Design review of a minibinder against a Methylobacteriaceae LprI-like protein

The surface covered by the binder consisted of a largely nonpolar patch on the target's helices, bordered by charged side chains and a glycine-rich loop. The target was a lysozyme inhibitor LprI-like N-terminal domain-containing protein from Methylobacteriaceae. All structures and changes in binding were computed, and none was checked by experiment.

Target sequence: MKRRLFVGLTAFLITAGPATADDPCTGATQMDLNACAGAAYDRADATMNQAYTRLMKQISPRAKDGLRVAQKAWLPFRDASCALEAMGVEGGSMQPQVRADCLARVTAARTSVLNGYLTCSEGDVSCVGRFSE

Starting binder, 66 residues: QRPYSSADRLLYLARRLRQDPGSDFIRKMLAAVARAHAHEATPDQKRRLREILENVDDRFLAYFRD

At the start, the binder's N-terminal loop laid Tyr4 against target Val89, Gly92 and Met94. From its first helix, Arg9 reached target Gln30, while Tyr12 and Arg16 engaged target Asp101. Its second helix covered target Leu33, Cys36, Ala37 and Ala40. Each mutant was compared with its parent, the best design up to that point.

Q1Y/Y4R/F25W was predicted to impair binding. Arg4 hydrogen-bonded to the backbone of target Gly88 and still met Met94, but gave up the tyrosine's contacts with Val89 and Gly92. Tyr1 settled against target Gly91, Trp25 reached the same residues as the phenylalanine, and binder Arg9 lost its hydrogen bond. Losing the ring at position 4 was a plausible cause, though no mutation was isolated.

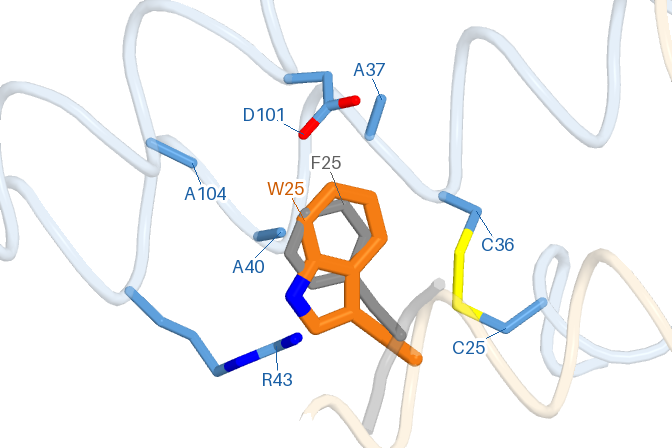
F25W near target Cys36, Ala37, Ala40 and Asp101, with the old side chain in gray, the new one in orange and target residues in blue. Each close-up shows one of several predicted models, with close polar atoms joined by dashes; a bond that most other predictions lack is treated as absent in the text.

H37R, in the second helix, was expected to reduce affinity. Histidine and arginine both only grazed target Ala28, so the contacts did not explain the loss.

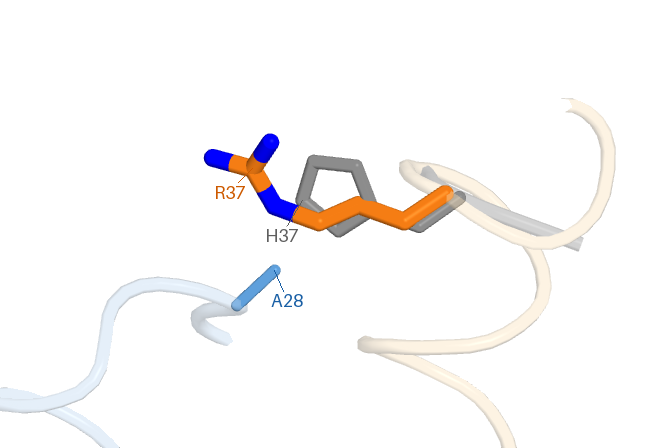
H37R beside target Ala28.

M29Q was computed to be unfavorable. Met29, in the second helix, had rested against target Leu33 and Cys36. Glutamine kept those contacts and added a hydrogen bond to the Leu33 backbone. An amide must shed water to enter a nonpolar site, and the new bond may not have repaid that cost in this parent.

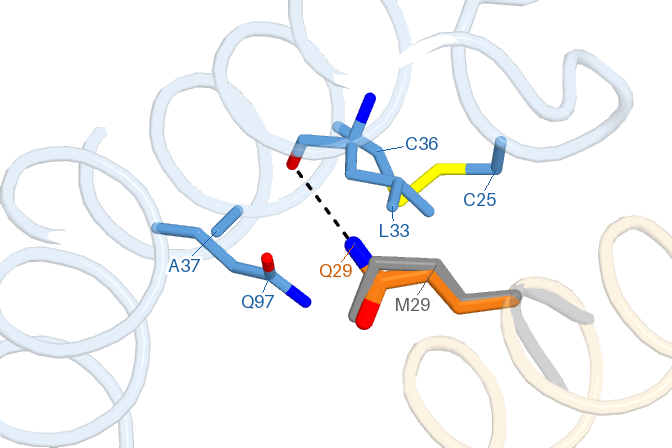
M29Q with target Leu33, Cys36 and Gln97.

K28R left predicted binding about the same. Like the lysine, this second-helix arginine lay against target Cys25, and it also formed a salt bridge with target Asp23. Ion pairs at an interface edge compete with water, which could explain the lack of benefit. The starting design remained the parent.

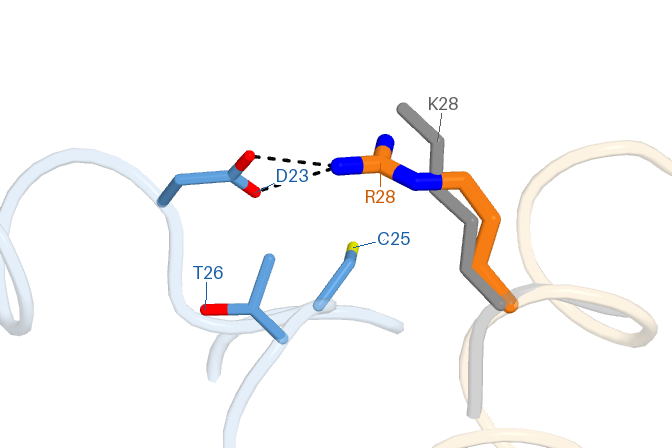
K28R with target Asp23, Cys25 and Thr26.

The R9A/L13V/V33F mutant was expected to be a far weaker binder. It could not be placed reliably on the target, so its contacts were unknown. In the parent, Arg9 had engaged target Gln30 and Met94, Leu13 had brushed target Gln97, and Val33 had met target Leu33. Shrinking side chains on one helix while enlarging one on the other may have spoiled the fit.

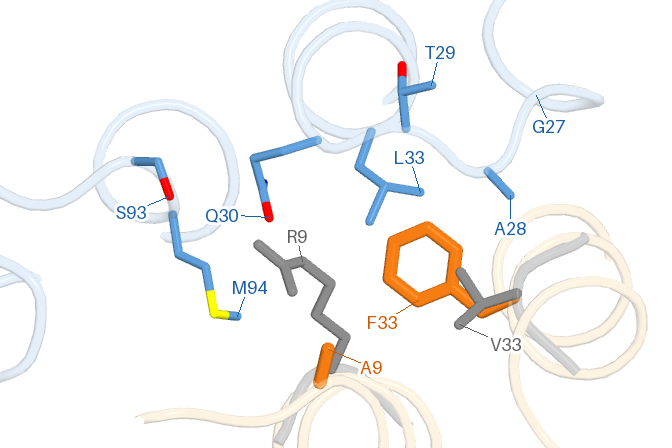
R9A and V33F laid onto the parent's pose, near target Ala28, Gln30, Leu33 and Met94.

R16D was predicted to impair binding severely, and no reliable complex emerged. Arg16 had formed a salt bridge with target Asp101, despite lying near target Arg105. Aspartate could not keep that pairing and would bring a negative charge toward Asp101, which suggested that the acidic neighbor mattered more here than the basic one.

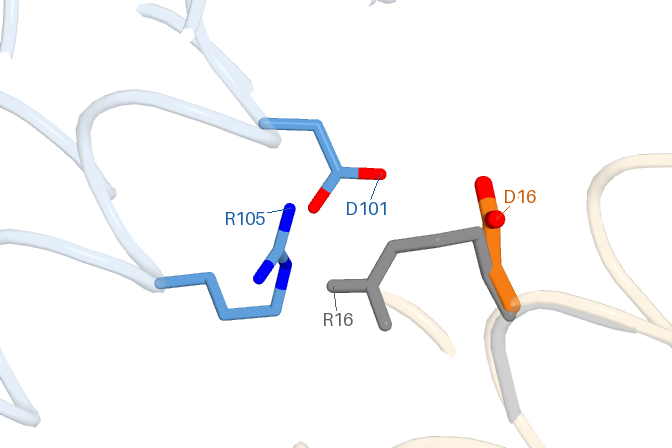
R16D laid onto the parent's pose, beside target Asp101 and Arg105.

With P3E/F25T/H37R, the modelled interface improved. Pro3 had made no lasting contact, whereas Glu3 hydrogen-bonded to target Ser93, and the backbone of binder Arg2 now bonded to target Gly91 and Ser93. Thr25 retained only target Ala40 from the phenylalanine's broad footprint, and Arg37 still just skimmed target Ala28. Removing the rigid proline may have let the two loops pair, but that mutation was not tested alone. All three were carried forward.

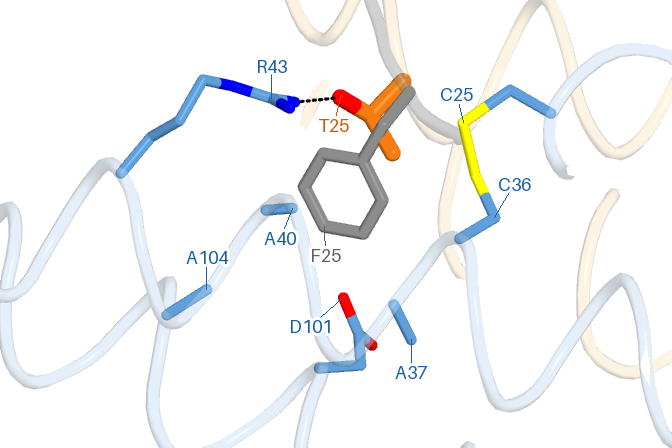
F25T with target Cys36, Ala37, Ala40, Arg43 and Asp101.

K28R/N55G was expected to enhance affinity and became the next parent. Lys28 had by now acquired the salt bridge with target Asp23, and arginine simply kept it, along with the Cys25 contact. Binder position 55, in a loop, made no steady contact before or after, and Met29 lost touch with target Gln97. The contacts did not account for the gain. Glycine might have eased the loop's geometry, but its effect was not separated from the arginine's.

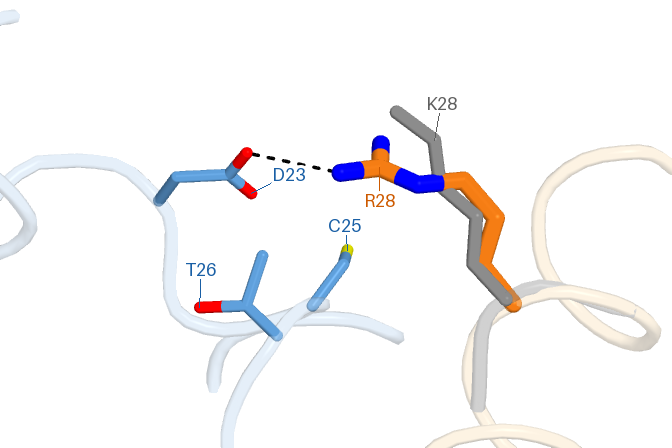
K28R beside target Asp23, Cys25 and Thr26.

E3D/R9H was computed to be strongly unfavorable. The shorter Asp3 lost the hydrogen bond to target Ser93. His9 stayed against target Met94 but exchanged Gln30 for Gln97 as its hydrogen-bond partner. Binder Arg2 and Tyr4 also lost contacts with target Gly88 and Ser93, respectively, although Met29 gained one with target Ala37. A loosened N-terminal loop was a possible cause, and either mutation could have contributed.

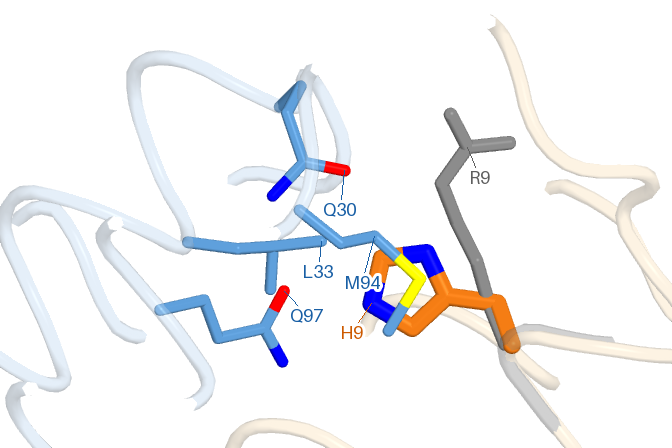
R9H, with the parent laid onto the mutant's pose, among target Gln30, Leu33, Met94 and Gln97.

Q1M/M29Q made little difference to expected affinity and was not kept. Met1 lay along target Gly92 and Ser93 as glutamine had, and Gln29 again bonded to the backbone of target Leu33. Target Asp101 gained a contact with binder Ile26 but lost its salt bridge with Arg16. Either the newer parent or Met1 may have offset the earlier cost of M29Q.

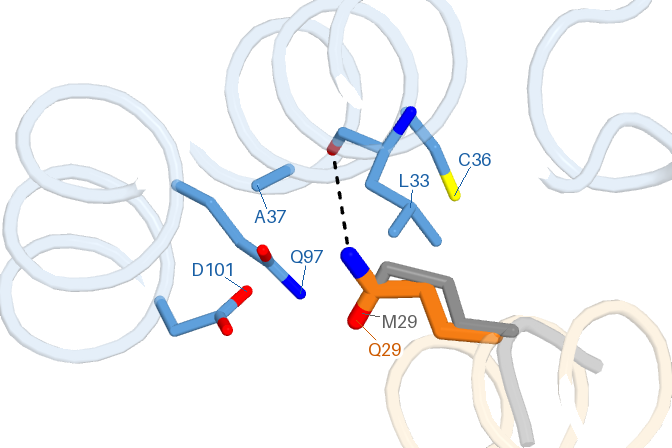
M29Q with target Leu33, Cys36, Gln97 and Asp101.

R9I was predicted to improve binding and was carried forward. Isoleucine gave up the arginine's hydrogen bond to target Gln30, kept Met94 and added Leu33. A branched hydrocarbon probably suited these nonpolar neighbors better than a long, charged side chain. The second helix also gained contacts: Met29 with target Gln97, Val33 with target Ala28, and Arg37 with the Ala28 backbone through a hydrogen bond. These gains apparently outweighed the loss of the bonds from binder Arg2 to target Gly88 and Gly91.

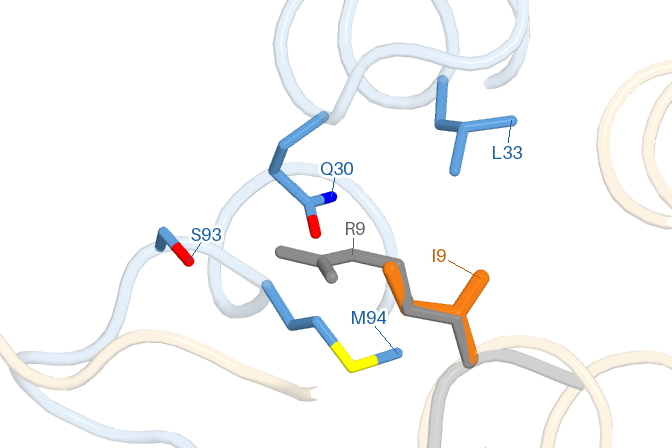
R9I among target Gln30, Leu33, Ser93 and Met94.

With R2E/I26E, the modelled interface deteriorated sharply. Glu2 preserved the backbone hydrogen bonds to target Ser93. In the second helix, Ile26 had scarcely reached target Asp101, and glutamate now put a like charge beside it. Binder Glu3 and Tyr4 lost their Ser93 contacts and Arg16 fitted less closely against Asp101, although Gln1 gained a bond to target Gly92. Charge repulsion was a likely contributor, but the reversal at position 2 could not be excluded.

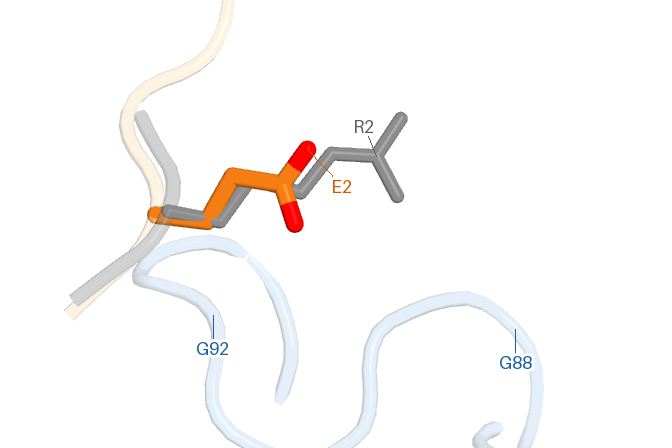
R2E near target Gly88 and Gly92.

R37H, which restored the starting residue, was expected to give a weaker binder. Histidine lost the arginine's hydrogen bond to the backbone of target Ala28, and binder Tyr4 and Met29 slipped from target Ser93 and Gln97, respectively. The opposite swap had been unfavorable in the starting design, where arginine made no such bond. Its value therefore seemed to depend on the rest of the binder bringing it within reach.

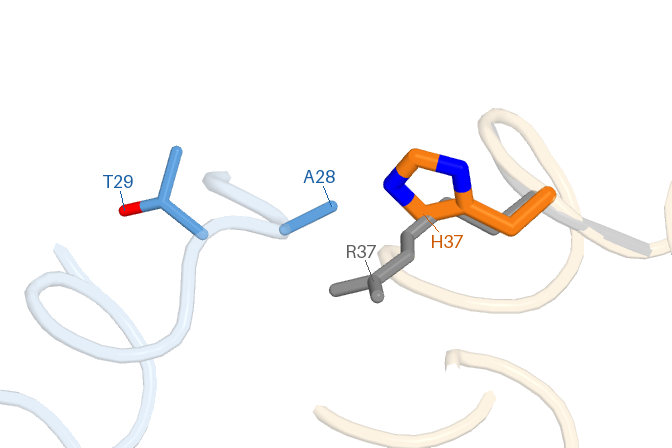
R37H beside target Ala28 and Thr29.

Q1P/M29Q was computed to be roughly neutral, and the parent was retained. Pro1 withdrew from target Gly92 and Ser93, and binder Glu3 lost its hydrogen bond. Gln29 stayed against target Leu33 and Cys36 while bonding to Gln97 and Asp101. Binder Tyr12 and Ile26 gained contacts, but Arg16 again lost its salt bridge. The new interactions may have roughly balanced those lost.

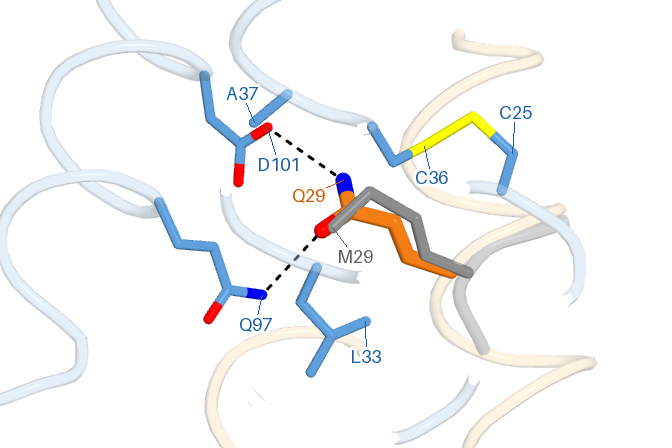
M29Q among target Leu33, Cys36, Gln97 and Asp101.

Y4L was expected to reduce affinity greatly. Tyrosine had spanned target Val89, Gly92, Ser93 and Met94, whereas leucine reached only Met94. Binder Gln1 and the Arg2 backbone also lost their hold on Ser93. A flat ring can lie closely against a glycine-rich backbone, and this single mutation suggested that Tyr4 held the whole N-terminal segment in place that way.

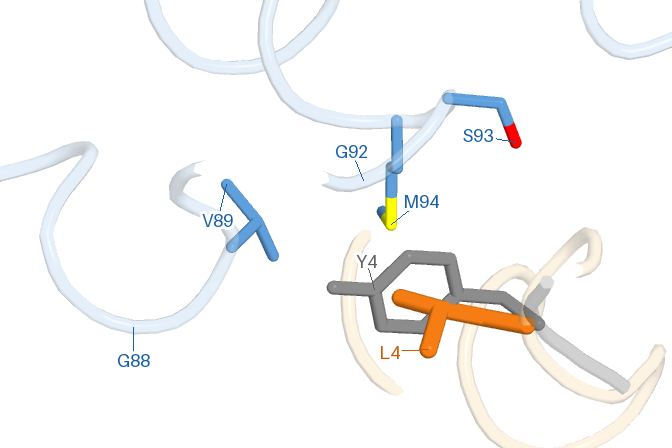
Y4L with target Gly88, Val89, Gly92, Ser93 and Met94.

For S23D/D58P, predicted binding was essentially unchanged, and neither mutation was kept. Binder Ser23, in a loop, had made no steady contact. Its replacement brought a negative charge near target Asp101, against which binder Arg16 sat less snugly. Position 58, in the fourth helix, stayed off the interface. A loop may accommodate a nearby like charge more easily than a helix does.

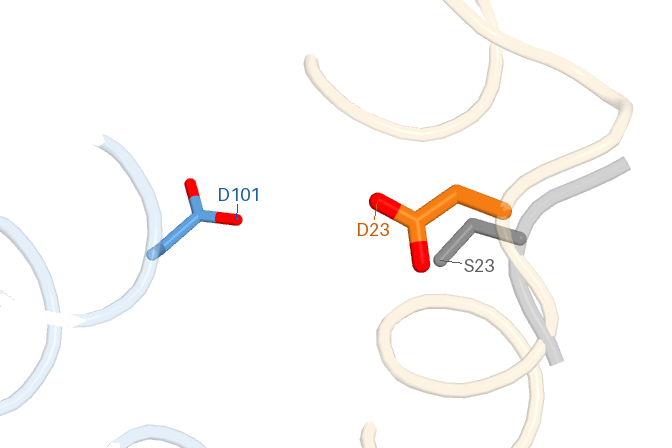
Binder S23D near target Asp101.

The best design was therefore the one obtained with R9I. It carried P3E/R9I/F25T/K28R/H37R/N55G relative to the start, had a confidently modelled interface, and was expected to be a far stronger binder than the starting design.

Final binder: QREYSSADILLYLARRLRQDPGSDTIRRMLAAVARARAHEATPDQKRRLREILEGVDDRFLAYFRD

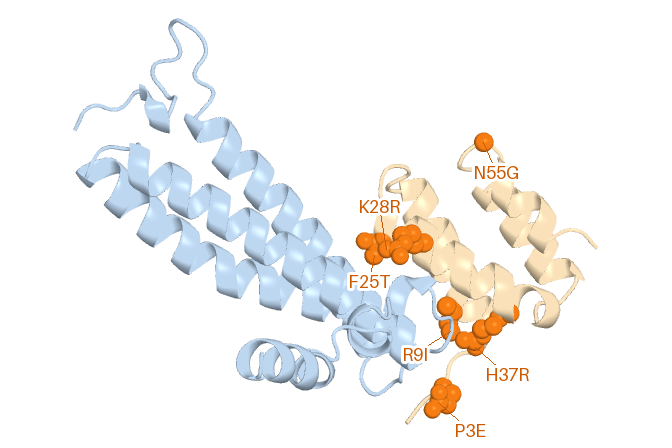
The final complex, with the target in pale blue, the binder in pale orange and the side chains that differ from the start as orange spheres.

Overall, the predictions favored a binder that held the target's glycine-rich loop and covered the nonpolar patch beside it. At the loop, this meant the aromatic Tyr4, a glutamate at position 3 long enough to reach target Ser93, and a backbone at position 2 placed to pair with that serine. Over target Leu33, Cys36 and Met94, it meant nonpolar side chains, as in Ile9, Met29 and Val33. Glutamine at position 29 was at best tolerated.

Around this core, the favored design met target Asp101 with the positive Arg16 and the hydrogen-bonding Tyr12, although Tyr12 was never varied and some mutants lost the Arg16 salt bridge at no net cost. Arg37 helped when it could reach the backbone of target Ala28. Thr25 and Arg28 paired with target Arg43 and Asp23, respectively, but neither was shown to help alone. The predictions argued against replacing the Tyr4 ring with leucine and against aspartate at position 16. Less certainly, because the mutations came in combination, they also disfavored an acid at position 2 or 26, a shorter acid at 3, alanine or histidine at 9, and a bulky ring at 33.